# Editing a minibinder against a DUF2147 domain-containing protein

A tyrosine sat at the heart of the binding site on this DUF2147 domain-containing protein, with charged side chains around it and an isoleucine-rich loop nearby. The binder was a 72-residue miniprotein. All structures and binding outcomes here were computed, and none should be taken as a laboratory measurement.

Target sequence: MKKYLLLILFSFYSVHSFASDKLHGSVWKTIDDATNQPRALVRFNQDKNGNLSANIEKILVPSEANKCTMCEGTYKNKSLVGLTIVKNLKSVGQNKYDKGSILDPQSDKTYRFSLTVSPDGEKLTARGYIGISAIGRNQTWYRVK

Starting binder: NKLIKELDELAEIASKGYTKDVHDRTFKTLEEIDDNYDKLSEEDKKKFAELVEILKYYVEPDISHAGYHSNQ

A model of the two together, with the target as the first chain:
Amino acid sequence: MKKYLLLILFSFYSVHSFASDKLHGSVWKTIDDATNQPRALVRFNQDKNGNLSANIEKILVPSEANKCTMCEGTYKNKSLVGLTIVKNLKSVGQNKYDKGSILDPQSDKTYRFSLTVSPDGEKLTARGYIGISAIGRNQTWYRVK
Amino acid sequence: NKLIKELDELAEIASKGYTKDVHDRTFKTLEEIDDNYDKLSEEDKKKFAELVEILKYYVEPDISHAGYHSNQ
């Protein structure tokens, strides 16, 4: 009886670590909606509170790969690789996330951010907005991992 | 209402140039109005809706993060 009680307590500590969001560790290709050209690979990460962030893993535009020459402000002539662009994104339903922020490093502007993952998990609709979601723009990102 | 007056001023400034500073102030002001929306008078709610329609013209979110987009 005592042996099994100790095993149960040890297993209880281990079980707490199993749940993670399906976005955690995923990698997505972003598309410039004006040109339909791939722009970057972005990786999502989940923190201990369940909130999601995302960082630029790779720049897919060869002329900008080492530094952003088209950027204004903070990121002018800087490498964007590793930059966290999505912060504090929250799960708000099945396949639905909202209340985050997204930085556009080119304009140095921050927006509210929401996204919906398609039922098959291969696409997401990303939305940058300000205010009560009335002023915003949608893009489609494509899963690569 | 102080927040509506601030947004009205920002809409006027935006017509002369929508800079990062104007954007950051507009973002913060809109968030604060949203958080306090139920406390606005009906007159202020009407003015807010009008200002949002004006601001839509100047706001252009680009969430492709490292790309540039056409300004054309």

At the start, binder His23 and Phe27 in helix 2 lay against that tyrosine, target Tyr111, while binder Glu31 formed a salt bridge with target Arg112. Helices 2 and 3 covered the target loop bearing Ile130, Ile132 and Ile135, and the binder's tail, from Ile63 onward, reached across neighbouring strands. Each variant was made from, and compared with, the best design so far, called the working design.

## H65I/Y68R

Predicted affinity rose with H65I/Y68R. In the binder's tail, His65 had contacted only target Ala40. Ile65 also reached target Thr30 and Pro105, and its backbone hydrogen-bonded to Asp104 and Gln106. Binder Tyr68 had leaned on target Arg39, whereas Arg68 formed a salt bridge with target Asp32, although it sat near the like charge of Arg39. Either edit could have supplied the gain, and both were carried forward.

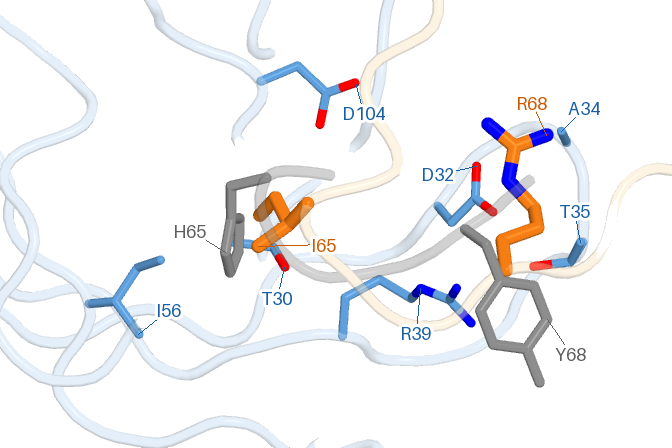
H65I/Y68R with old side chains in gray, new ones in orange, and target residues including Thr30, Asp32, Arg39 and Asp104 in blue. Throughout, dashed lines are the polar contacts of just the one model drawn; a bond that most other predictions lack is treated as absent in the text.

## E60M

E60M, in helix 3, was predicted to be highly damaging and was discarded. Binder Glu60 had rested against target Arg137, but methionine found no lasting partner, and binder Ile65 lost its backbone hydrogen bonds. An acidic side chain probably suited the arginine's neighbourhood and helped position the tail.

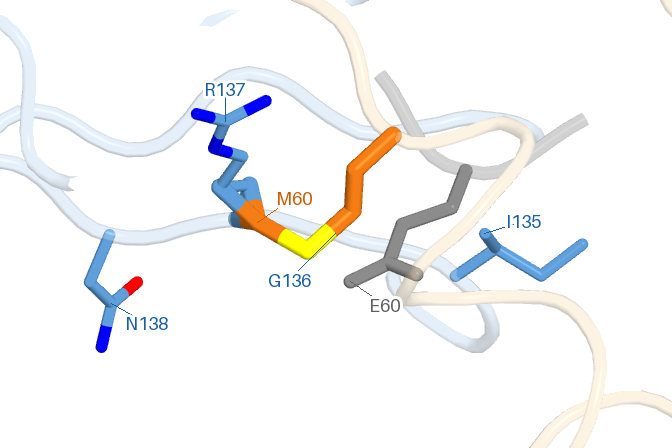
E60M beside target Ile135, Gly136, Arg137 and Asn138.

## R68F

The R68F variant was predicted to bind more tightly and became the working design. Giving up the salt bridge to target Asp32, the new ring settled against target Arg39, Ile59, Cys68, Leu80 and Gln106. The pose shifted, and binder Glu60 moved from target Arg137 to a hydrogen bond with the Gly136 backbone. Removing a positive charge near Arg39 and covering nonpolar surface may both have helped.

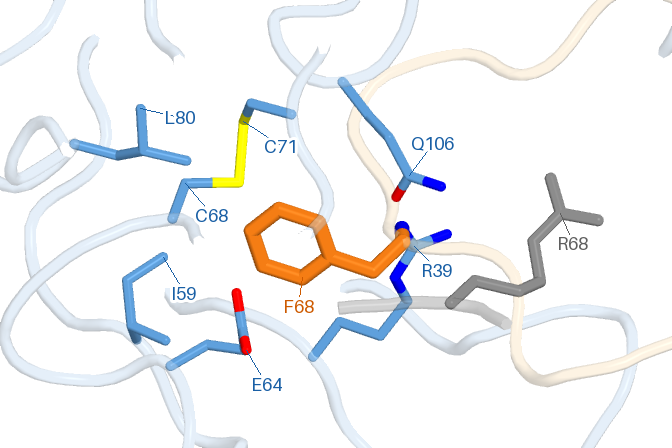
R68F among target Arg39, Ile59, Cys68, Leu80 and Gln106.

## H23F/V59Y/E60N/G67E

By the model, H23F/V59Y/E60N/G67E was far less likely to bind. It could not be placed reliably, so only the old contacts offered clues. Binder His23 and Glu60 had hydrogen-bonded to the target backbone at Thr110 and Gly136, Val59 had fitted against the isoleucine loop, and the Gly67 backbone had bonded to target Arg39. Phenylalanine lacked histidine's hydrogen-bonding groups, but no single edit could be blamed.

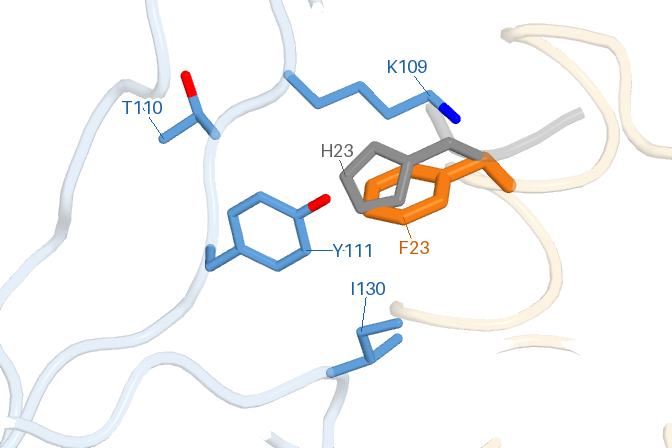
H23F with target Lys109, Thr110, Tyr111 and Ile130.

## Y18W/K20R/E31L/S64Q

Predicted affinity fell sharply with Y18W/K20R/E31L/S64Q. Binder Tyr18 and Lys20 had hydrogen-bonded to target Lys109 and Asp108, and their replacements held no stable contact. Binder Leu31 traded the salt bridge with target Arg112 for contact with Ile130, while binder Gln64, like the serine before it, only grazed the surface. Binder His23 also lost its hold on target Thr110 and Tyr111, suggesting that helix 2 had loosened from that strand.

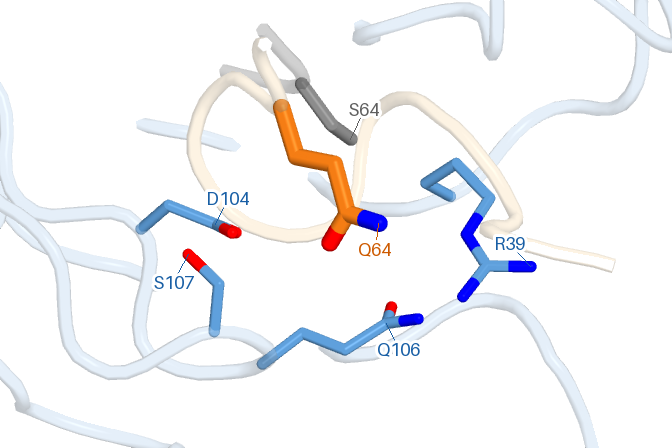
S64Q near target Arg39, Asp104, Gln106 and Ser107.

## Y18S/T19I/L30Q/K56I

Y18S/T19I/L30Q/K56I was predicted to bind much more weakly, and its position on the target was uncertain. Binder Leu30 had covered target Ile130 and Gly131, a nonpolar patch that glutamine would probably suit poorly. Binder Tyr18 had bonded through its backbone to target Lys109, while binder Thr19 and Lys56 had been marginal. Their separate effects remained unknown.

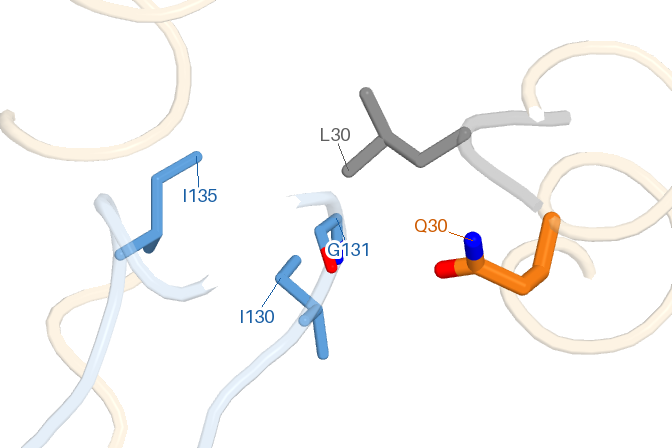
L30Q, with the variant laid onto the earlier pose, beside target Ile130, Gly131 and Ile135.

## T19D/A66P

The pair T19D/A66P caused a large drop in predicted affinity. Binder Thr19 had brushed target Lys109, and Asp19 kept no consistent contact. Binder Pro66 lost alanine's backbone bond to target Thr30 but added contacts with Ile85 and Ile102. Near position 19, binder Lys20 and His23 lost their hydrogen bonds to the target backbone, and new salt bridges elsewhere evidently did not compensate.

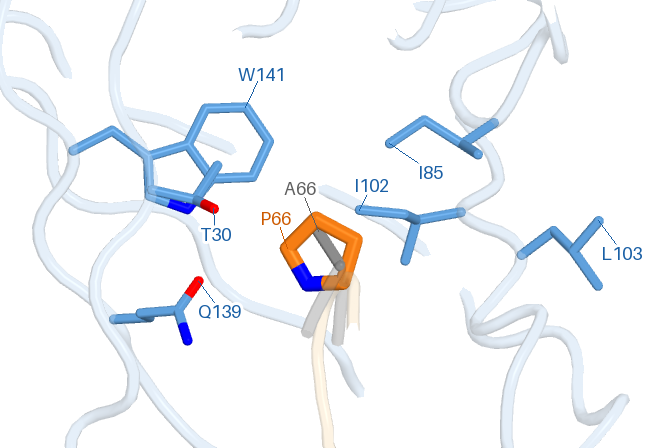
A66P with target Thr30, Ile85, Ile102 and Trp141.

## H23K/L55M/D62L/S64K

H23K/L55M/D62L/S64K was predicted to be severely damaging, and no dependable complex emerged. Binder His23 had lain against target Lys109 and Tyr111, and binder Asp62 had formed a salt bridge with that lysine. Binder Leu55 and Ser64 had made only light contact. Adding lysines while removing an acid plausibly created repulsion near target Lys109.

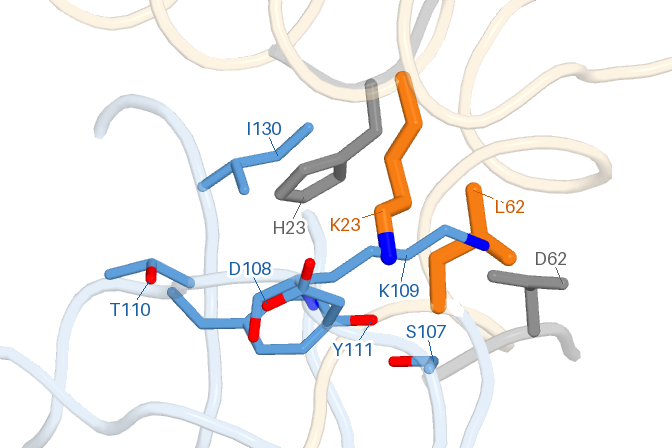
H23K/D62L, with the variant laid onto the earlier pose, near target Asp108, Lys109, Thr110 and Tyr111.

## D34Q/P61K/I63F/A66F

D34Q/P61K/I63F/A66F was predicted to be tolerated but offered no clear gain, so the working design stayed. Binder Gln34 still touched target Ile132. Binder Phe63 kept isoleucine's packing against target Tyr111, Gly136 and Arg137 and added Gly128, suggesting room for a larger hydrophobic group. Binder Lys61 and Phe66 lost the backbone bonds to target Arg137 and Thr30, so small gains and losses may have cancelled.

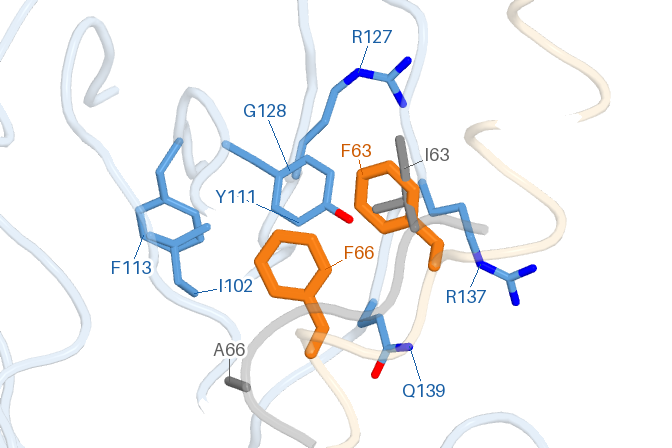
I63F/A66F among target Ile102, Tyr111, Gly128, Arg137 and Gln139.

## V52Y/H69Q

Predicted affinity fell with V52Y/H69Q. Binder Val52 had touched only target Ile135, whereas Tyr52 hydrogen-bonded to the target backbone at Ile130, Ala134 and Ile135. However, binder Gln69 lost the backbone bond to target Gln106, and binder Glu60 and Pro61 lost their bonds to target Gly136 and Arg137. Extra contacts at one part of helix 3 may have come at the expense of its end.

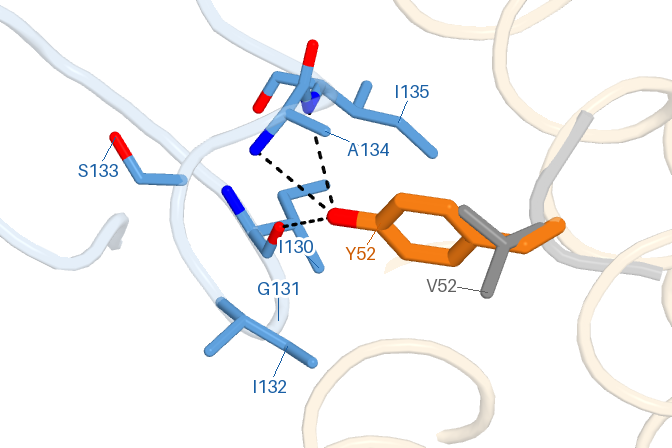
V52Y against the target loop from Ile130 to Ile135.

## A66P

On its own, A66P left predicted affinity about unchanged and was not adopted. Binder Ala66 had bonded to target Thr30 and touched Trp141. Proline instead met target Ile85 and Asp104, and binder Gly67 gained backbone bonds to target Asp33 and Gln139. This implied that the earlier T19D/A66P loss came from T19D, alone or together with the proline.

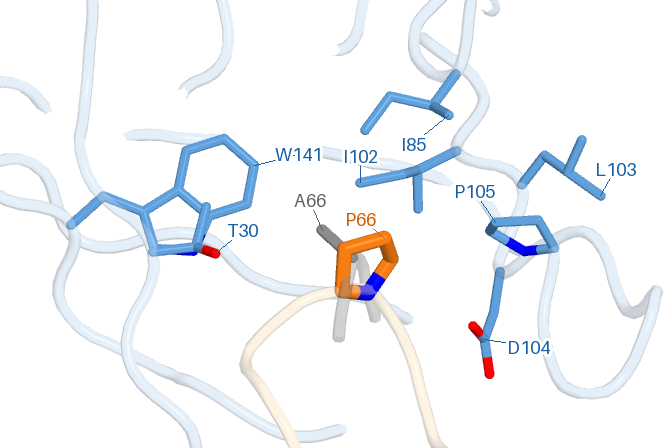
A66P with target Thr30, Ile85, Asp104 and Trp141.

## F27M/P61K/A66P/F68Q

F27M/P61K/A66P/F68Q was predicted to be advantageous, and all four edits entered the working design. Binder Met27 preserved phenylalanine's contacts with target Tyr111, Arg112 and Ile130, and binder Lys61 kept the backbone bond to target Arg137.

The tail changed more. Binder Pro66 nestled against target Ile85, Ile102, Leu103 and Asp104. Binder Gln68 left the patch that phenylalanine had covered, lying along target Arg137 and hydrogen-bonding to the Asn138 backbone. Since A66P alone had been neutral, the gain apparently needed at least one of the other edits.

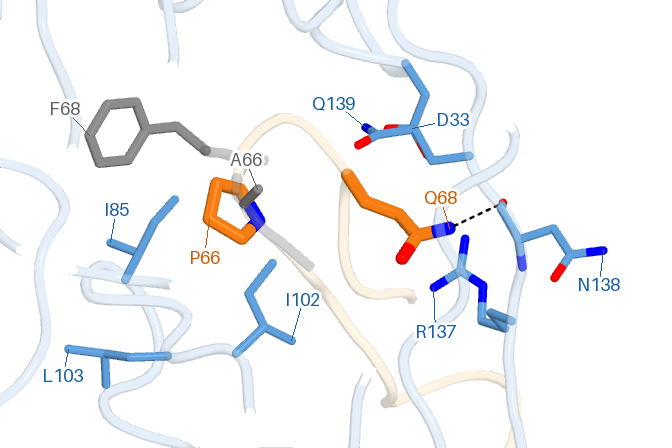
A66P/F68Q, with the old binder laid onto the new pose, near target Ile85, Ile102, Arg137 and Asn138.

## E60Y

With E60Y, the design was far less likely to bind, by the model. Binder Glu60 had touched target Gly136, and tyrosine leaned on Arg137 instead. Binder Lys61 lost its backbone bond to that arginine, while binder Asp62 and Tyr18 lost their polar links to target Lys109. As with methionine, a larger, uncharged residue here seemed to unsettle contacts beyond its own.

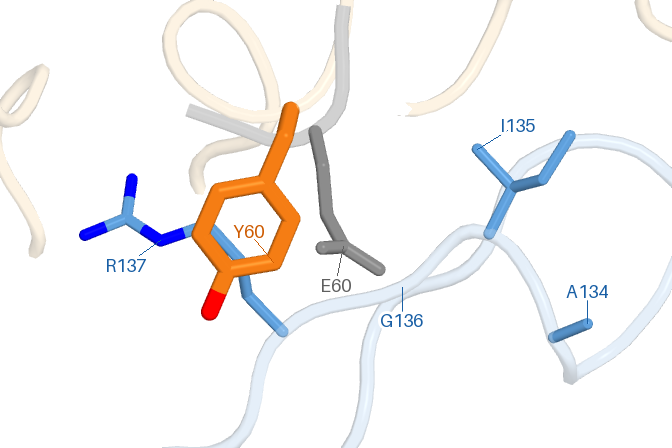
E60Y beside target Ala134, Ile135, Gly136 and Arg137.

## E31M/L55Y/S64V/P66I

Predicted affinity dropped steeply for E31M/L55Y/S64V/P66I. Binder Met31 stayed against target Arg112 but could not form a salt bridge, and binder Val64 lost serine's hydrogen bond to target Asp104. Binder Ile66 touched target Thr30 and Ile85 but left the rest of proline's patch, while binder Tyr55 still met target Ile135. The lost polar interactions were a plausible cause, though none was isolated.

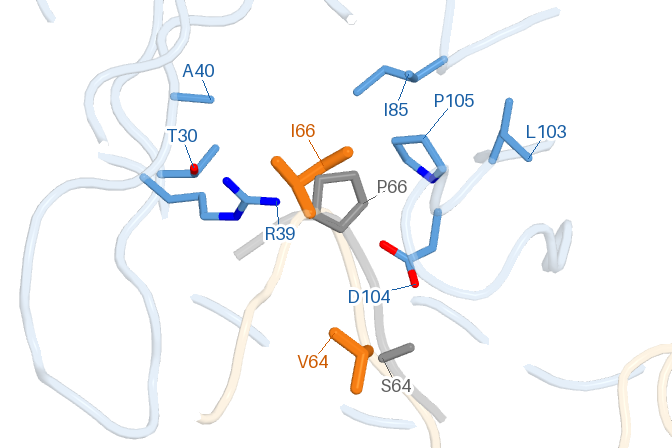
S64V/P66I with target Thr30, Ile85, Leu103 and Asp104.

## L55K/I63T

L55K/I63T was predicted to bind far more weakly. Binder Lys55 retained leucine's contact with target Ile135. Binder Ile63 had been seated among target Tyr111, Ile130, Ile135, Gly136 and Arg137, yet the smaller, polar threonine held none of them steadily. That pointed to position 63, although placing a charge beside Ile135 could also have hurt.

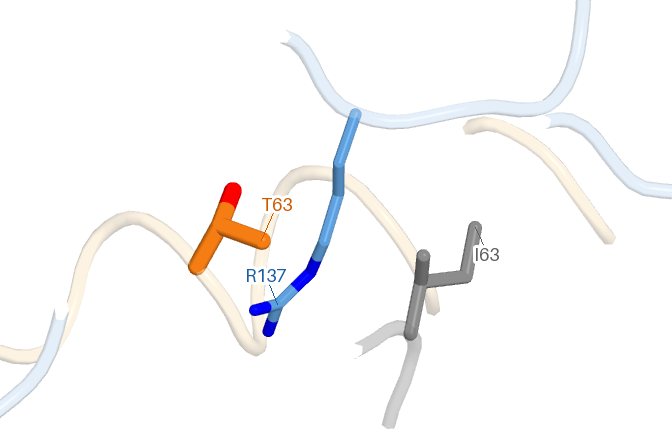
I63T, with the old binder laid onto the new pose, beside target Arg137.

## K20L/D34K/I63V/S64D

The model made K20L/D34K/I63V/S64D much less likely to bind. Binder Val63 kept target Tyr111 and Arg137 but no longer reached Ile130 or Ile135. Binder Asp64 bonded to target Gln139 in place of Asp104, perhaps repelled by the latter's charge. Binder position 20 moved from target Asp108 to Lys109, and binder Lys34 stayed on target Ile132. Several of these changes could have contributed.

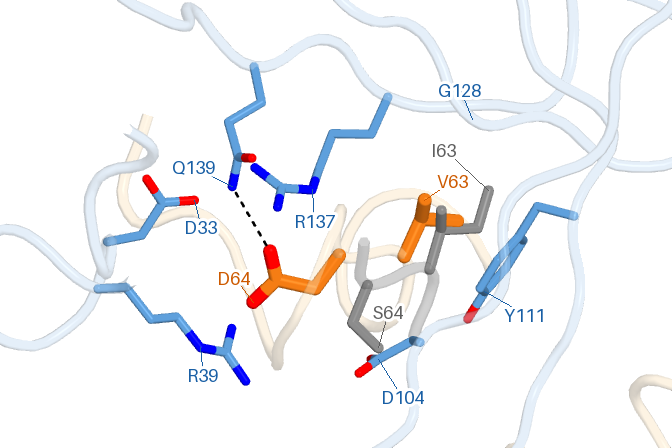
I63V/S64D among target Asp104, Tyr111, Gly128, Arg137 and Gln139.

## L30F/E31Y/E60Y/G67Y

L30F/E31Y/E60Y/G67Y was predicted to be strongly damaging and gave no trustworthy placement. It included E60Y, already unfavorable alone, and removed binder Glu31's salt bridge to target Arg112. Rings also replaced binder Leu30 on the isoleucine loop and binder Gly67, whose backbone had bonded to target Asp33 and Gln139, so crowding may have added to the loss.

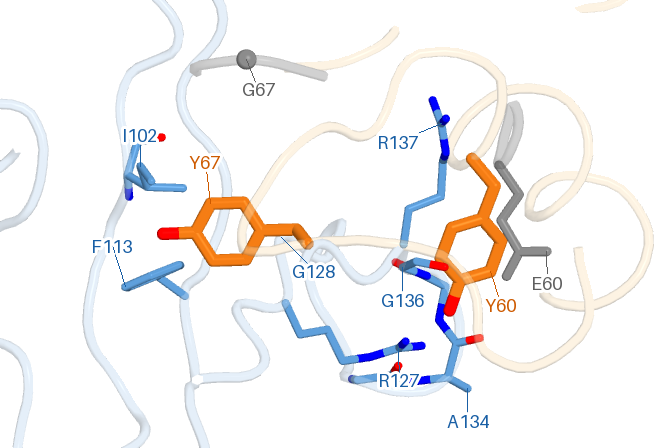
E60Y/G67Y, with the variant laid onto the earlier pose, near target Ile102, Phe113, Gly136 and Arg137.

## The resulting design

The best design came from the F27M/P61K/A66P/F68Q variant and differed from the start by F27M/P61K/H65I/A66P/Y68Q. It was predicted to bind far more tightly than the starting binder, with a confidently modelled interface.

Final binder: NKLIKELDELAEIASKGYTKDVHDRTMKTLEEIDDNYDKLSEEDKKKFAELVEILKYYVEKDISIPGQHSNQ

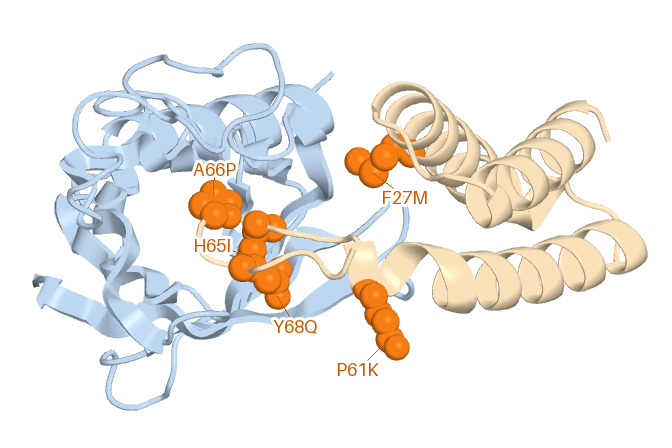
The whole final complex, with the target pale blue, the binder pale orange and side chains that differ from the start as orange spheres.

## What the predictions favored

The predictions favored a hydrophobic cover over target Tyr111 and the isoleucine loop. On the binder, that meant phenylalanine or methionine at 27, the aliphatic Leu30, Val52, Leu55 and Val59, and a substantial nonpolar residue at 63. Isoleucine served there and phenylalanine appeared tolerated, whereas variants containing valine or threonine fared badly, albeit alongside other edits.

Around that core, the favored design paired binder His23 with the target Thr110 backbone, and binder Glu31, Asp62 and Ser64 with target Arg112, Lys109 and Asp104, respectively. Binder Glu60 had the clearest support, since both single replacements sharply lowered predicted affinity.

Every predicted gain included an edit in the binder's tail, which ended with nonpolar Ile65 and Pro66, a small Gly67 and a hydrogen-bonding Gln68. The predictions argued against replacing Glu60 with a bulky uncharged residue, putting an acid at binder position 19, or trading the polar contacts around the core for more hydrophobic bulk.